# Designing a nanobody against an MmcQ-like protein

The target is an MmcQ-like protein from Actinomycetota.

Target sequence: MTRDLLVQICLEQPEAIEDFPFGEHVSVFKVGGKMFALLPFGSDVVSVTVKCDPGKAESLRQKYSAVRASNFHKKHWNRVFLDGSIPLKEIQEWIEDSYDLVVDNLPKTLRSRLQQEIRDLGD

Starting nanobody, numbered sequentially along the chain: QVQLVQSGGGLVQAGGSLRLSCAASVRLDLGWLLGWYRQAPGKQRELVADILGNSVMDYADSGKGRFTISRDNAKNTVYLQMNRLKPEDTAVYYCHAGDIVRPDLEAWGQGTQVTVSS

Every structure and outcome here is a computational prediction, and none has been measured in the laboratory.

## CDR3 and the neighbouring loops

Step 1. In the binder, G53 of CDR2 grazes target F22, and D99 of CDR3 hydrogen-bonds through its backbone to target N71. What happens with the larger rings of G53→H/D99→Y?

Prediction: The modelled interaction gets weaker, so the starting design remains the parent sequence. The variant has no reliable placement on the target. Either ring could crowd its loop, but their effects cannot be separated.

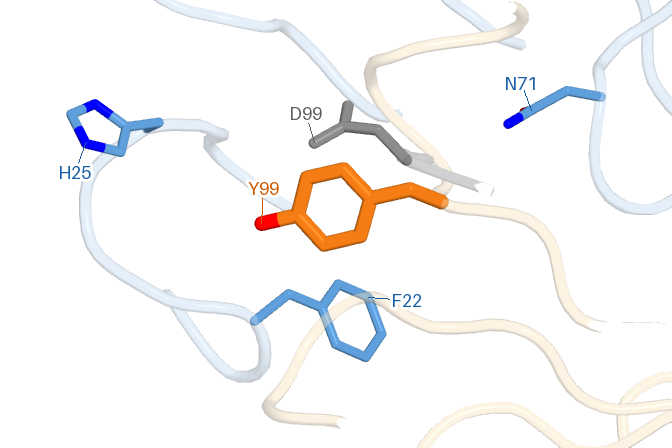
D99→Y near target F22, H25 and N71, with the old side chain in gray, the new one in orange and target residues in blue. Each close-up shows one of several predicted models, with close polar atoms joined by dashes; the discussion ignores those that don't recur across predictions.

Step 2. Binder V101, in CDR3, rests against target P40 and makes a backbone hydrogen bond to target R79. How does V101→P fare?

Prediction: This variant is predicted to bind worse and is set aside. Its bound arrangement is uncertain. Proline restricts the backbone and has no amide hydrogen, so it may distort the stretch that meets target R79.

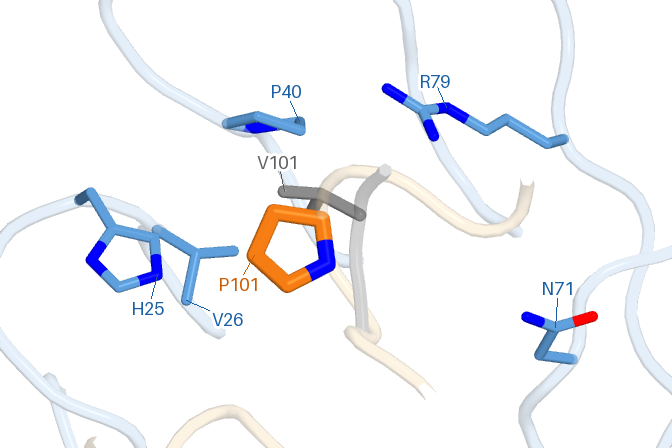
V101→P with target H25, V26, P40, N71 and R79.

Step 3. Next door, binder I100 touches target F22, L38 and F72, and its backbone bonds to target N71. What follows from I100→G?

Prediction: The predicted effect is negative, and isoleucine stays. No dependable complex emerges. Glycine probably leaves a hydrophobic patch uncovered while making the loop more flexible.

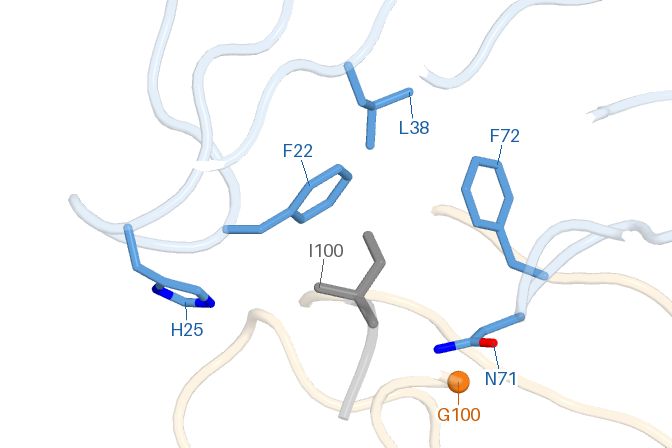
I100→G, laid onto the earlier design's pose, with target F22, L38, N71 and F72.

## Around target N71, F72 and H73

Step 4. Binder L33, in CDR1, lies against target F72. What does L33→D do by putting a charge beside that ring?

Prediction: The design is predicted to bind better and becomes the parent sequence. Binder D33 still touches target F72. Elsewhere, binder L47 meets target H73, binder L52 reaches target M35, and the backbone of binder R102 bonds to target N71, although the backbone bond between binder G31 and target F22 disappears. A shorter, polar side chain may let the surrounding surfaces settle together differently.

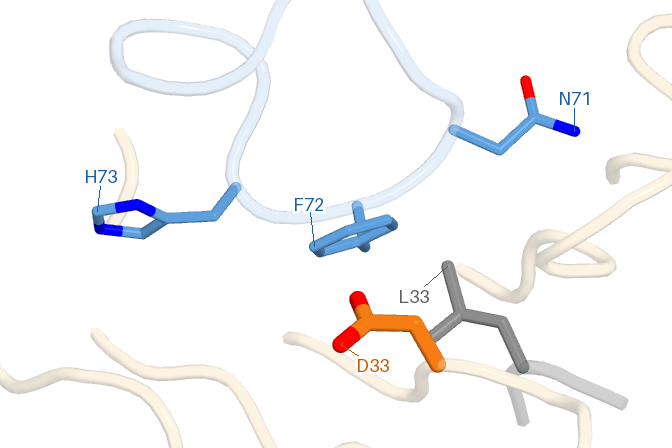
L33→D beside target N71, F72 and H73.

Step 5. Binder I100 still contacts target F22, L38 and F72, while binder R102 has its new backbone bond to target N71. What should we expect of I100→M/R102→E?

Prediction: Modelled binding weakens, and neither mutation is kept. The structure is too uncertain to read contacts from. Flexible methionine might fit the patch less well, or glutamate might upset an already acidic CDR3, but this pair cannot tell us which.

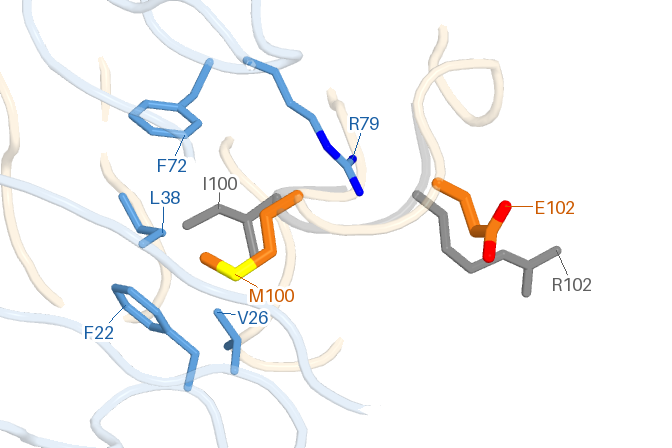
I100→M/R102→E with target F22, V26, L38, F72 and R79.

Step 6. Binder D50, in CDR2, sits against target H73. Does the extra reach of D50→E matter?

Prediction: The predicted effect is about neutral, so the parent sequence keeps D50. Glutamate maintains the contact and hydrogen-bonds to the backbone of target H73, but binder L47 loses touch with that histidine. The gain and loss may cancel.

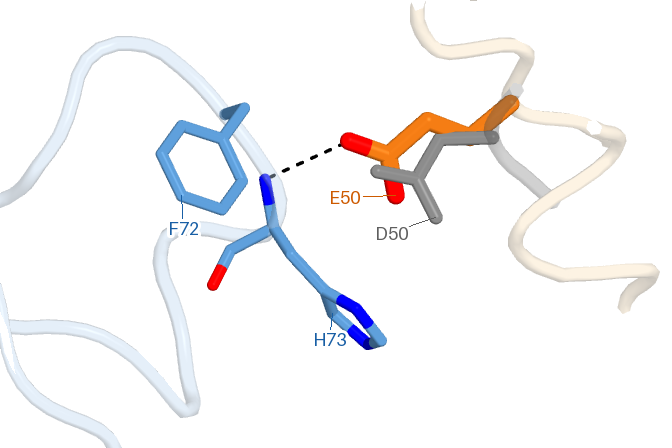
D50→E next to target F72 and H73.

Step 7. Binder S55, in CDR2, has no consistent partner, and binder P103, in CDR3, bonds through its backbone to target N71. What comes of S55→I/P103→I?

Prediction: The modelled interaction gets stronger, and both mutations are carried forward. Binder I55 now leans on target F22. Binder I103 keeps the backbone bond and lies along target R68 and R79, a reminder that arginine offers a hydrocarbon stem as well as a charged tip. Added nonpolar contact plausibly explains the gain, though neither mutation can be credited alone.

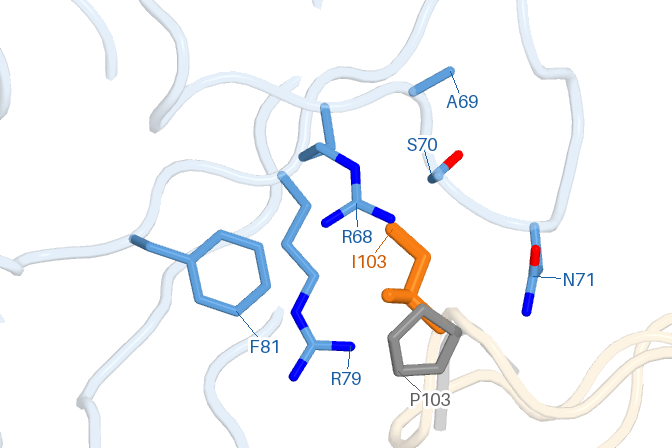
P103→I among target R68, N71, R79 and F81.

Step 8. Binder D33 now touches target N71 and F72, while binder H96, at the base of CDR3, only brushes target N71 and K74. How does D33→N/H96→Y compare?

Prediction: It is predicted to bind about as well as the parent sequence, which stays in place. Binder N33 keeps its contacts and bonds to the backbone of target N71, and binder Y96 hydrogen-bonds to target N71 and K74. Binder G31 regains its backbone bond with target F22, but binder V101 and I103 part from target H25 and R68, respectively. New hydrogen bonds may bring little when they replace bonds to water and other contacts slip.

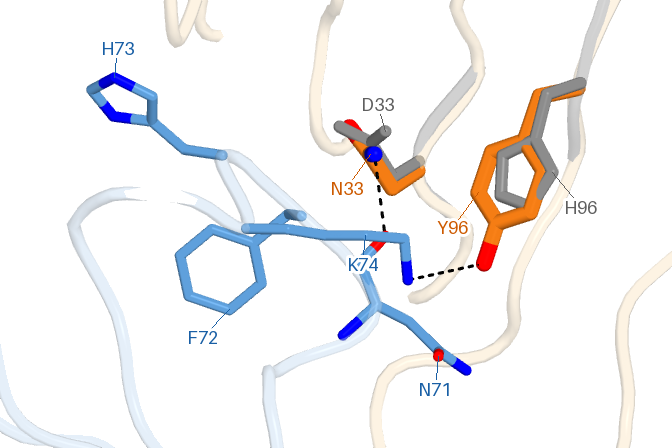
D33→N/H96→Y with target N71, F72, H73 and K74.

## The loops facing target F22, N71 and F72

Step 9. Binder G31, in CDR1, makes only glancing contact with target F22. What happens when G31→T gives it a side chain?

Prediction: The predicted effect is positive, and T31 joins the parent sequence. Threonine merely skims target F22 and V26, which hardly explains the result. Farther away, binder D50 shifts its hydrogen bond from the backbone of target H73 to the side chain, binder D58 loses its bond to that histidine, and binder L105 gains a backbone bond to target N71. The benefit may be indirect, perhaps through a less flexible CDR1.

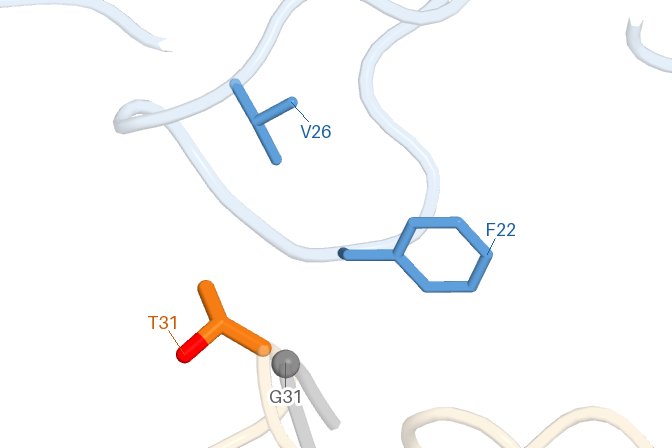
G31→T near target F22 and V26.

Step 10. Binder D33 touches target F72. Binder I100 touches target F22 and F72, with its backbone bonded to target R79. Where does D33→M/I100→V lead?

Prediction: The modelled interaction gets much weaker, and the pair is dropped. Both new residues touch target F72 and the backbone bond survives, but the shorter valine misses target F22. Binder D50 also loses its packing and hydrogen bond with target H73. Either mutation, or both, could be responsible.

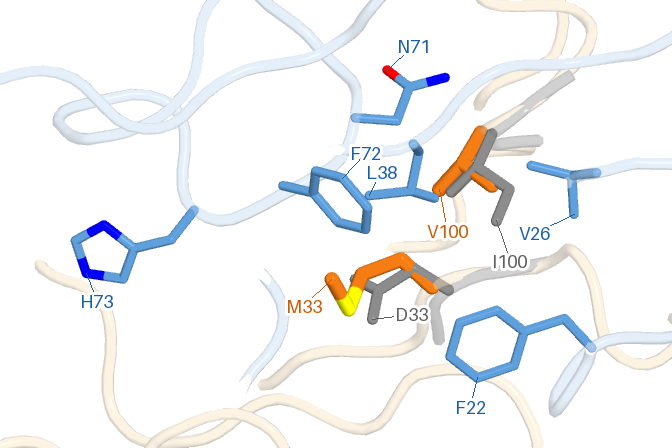
D33→M/I100→V with target F22, L38, N71, F72 and H73.

Step 11. Suppose only binder D33, lying against target F72, is changed. What does D33→I do?

Prediction: This variant is predicted to bind far worse, so aspartate stays. Isoleucine touches target N71 and F72, yet binder D50 no longer rests on target H73, and binder I100 leaves target F22. Taken with the leucine, asparagine and methionine variants, this suggests that position 33 suits a small polar residue, with hydrophobic ones disturbing the neighbouring contacts.

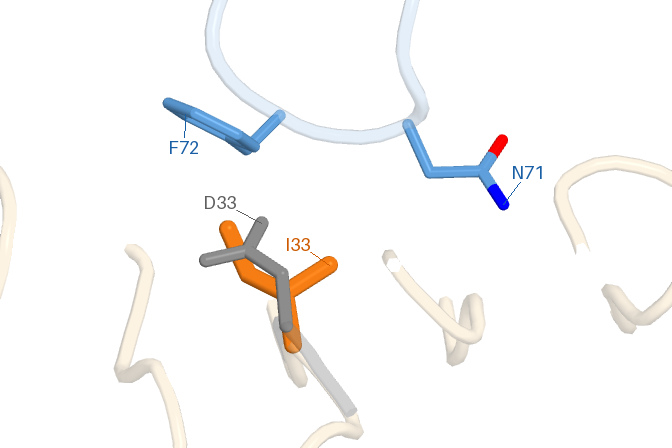
D33→I beside target N71 and F72.

Step 12. Binder D99 holds target N71 through a backbone hydrogen bond. Does exchanging the side chain, as in D99→L, make a difference?

Prediction: The predicted effect is strongly negative, and the mutation is discarded. No trustworthy complex is available to explain why. Aspartate may help shape CDR3 or favor contact with water, which would also fit the tyrosine variant in step 1.

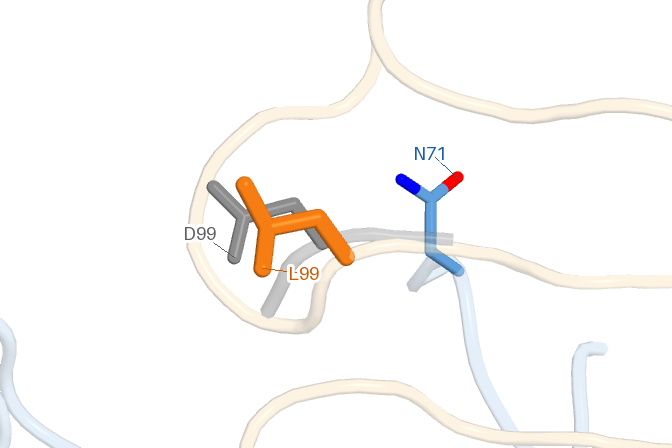
D99→L with target N71.

Step 13. Binder L52, in CDR2, rests on target F22. How does an aromatic neighbour, L52→Y, suit that ring?

Prediction: Much weaker binding is expected, and the parent sequence is unchanged. The nanobody cannot be placed with confidence. Aromatic rings can stack, but tyrosine may be too large for this space.

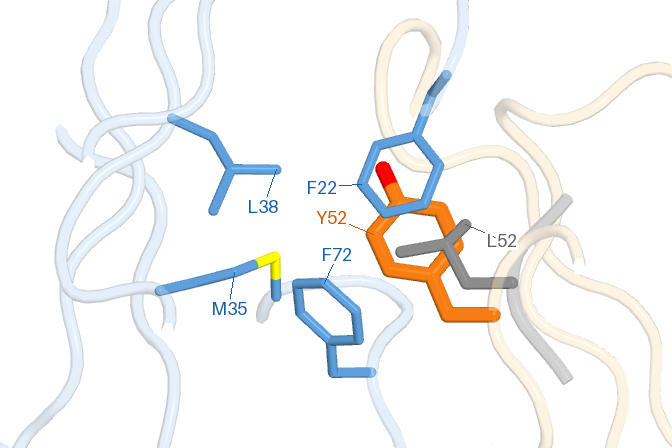
L52→Y among target F22, M35, L38 and F72.

Step 14. Binder G98, in CDR3, is just within reach of target N71. What does G98→H bring?

Prediction: The modelled interaction weakens sharply, so glycine is retained. Histidine presses against target N71 and bonds to its backbone. However, binder D33 loses target F72, binder V101 loses target V26, and binder D50 gives up its hydrogen bond to target H73. Making room for the ring probably displaces other parts of the interface.

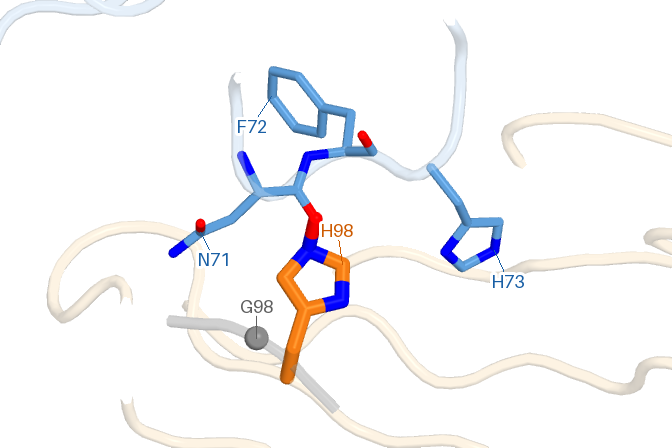
G98→H beside target N71, F72 and H73.

## CDR3 and CDR2, from target R68 to F22

Step 15. Binder I103 lies against target R68, R79 and F81, with a backbone bond to target N71. What is the effect of moving its branch point with I103→L?

Prediction: Predicted binding is essentially unchanged, and I103 stays. Leucine keeps those interactions and also touches target S70 and N71, while binder V101 loses target V26. This surface appears to accept either aliphatic shape.

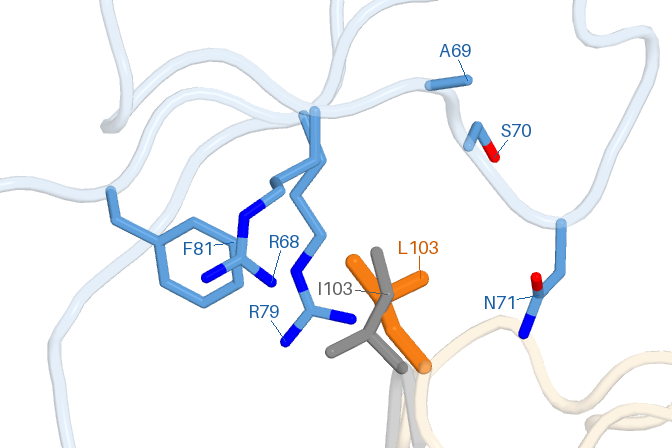
I103→L with target R68, S70, N71, R79 and F81.

Step 16. Return to binder L52, which contacts target F22. What happens with L52→P?

Prediction: The variant is predicted to bind better and becomes the parent sequence. Proline touches both F22 and F72 of the target. Binder D33 gains a hydrogen bond to the backbone of target H73. In the binder's framework, Y37 meets target K74, and the backbone of R45 bonds to target K75. Set beside the tyrosine result, this suggests that a compact, rigid residue allows a closer approach.

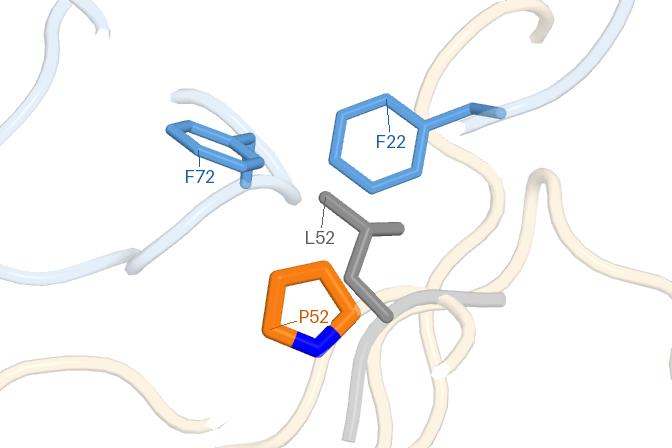
L52→P next to target F22 and F72.

Step 17. Binder G53 lightly touches target F22, as binder G98 does target N71. What results from G53→F/G98→N?

Prediction: The predicted effect is large and negative, and both glycines stay. No convincing bound structure is found. The mutations cannot be disentangled, but steps 1 and 14 are also consistent with these positions needing glycine's small size or backbone freedom.

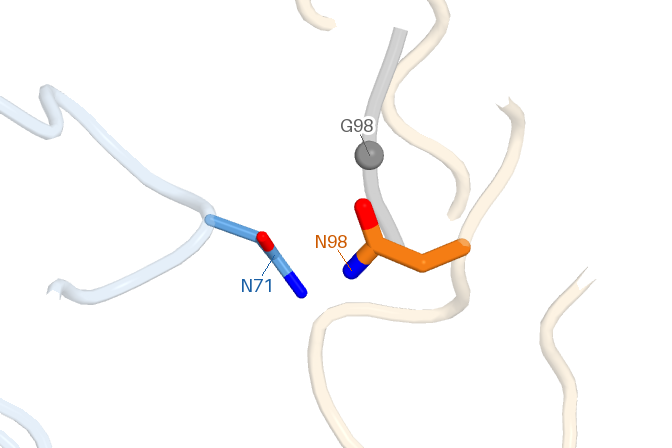
G98→N near target N71.

## The whole interface

The best design carries G31→T/L33→D/L52→P/S55→I/P103→I. It is predicted to bind far better than the starting nanobody, and its interface is modelled with confidence.

Final sequence: QVQLVQSGGGLVQAGGSLRLSCAASVRLDLTWDLGWYRQAPGKQRELVADIPGNIVMDYADSGKGRFTISRDNAKNTVYLQMNRLKPEDTAVYYCHAGDIVRIDLEAWGQGTQVTVSS

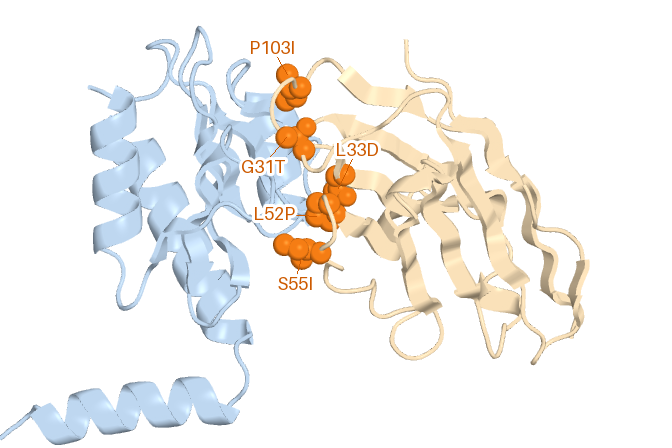
The final complex, with the target in pale blue, the binder in pale orange and side chains that differ from the start as orange spheres.

What, then, does this target want? Over the hydrophobic patch around target F22, M35 and F72, the predictions favor nonpolar side chains, supplied by binder L30, P52, I55, M57 and I100. Position 52 does best with compact proline, and no variant replacing I100 matches its parent sequence. Against target R68, R79 and F81, binder position 103 takes isoleucine or leucine about equally well.

Around target H73, they favor polar partners: a small one such as aspartate at binder position 33, and either acid at 50. Threonine is preferred to glycine at binder position 31 despite little direct contact. The binder's CDR3 backbone holds target N71 through D99, I103 and L105, and target R79 through I100 and V101. Binder D104 and E106 form salt bridges with target R68 and K74, respectively, although no step tests them.

The predictions argue against hydrophobic replacements for binder D33 or D99, tyrosine at 52, proline at 101, and added bulk at G98 or possibly G53, which changes only alongside other mutations. They favor side chains that add contact while leaving the fit around target F22, N71, F72 and H73 intact.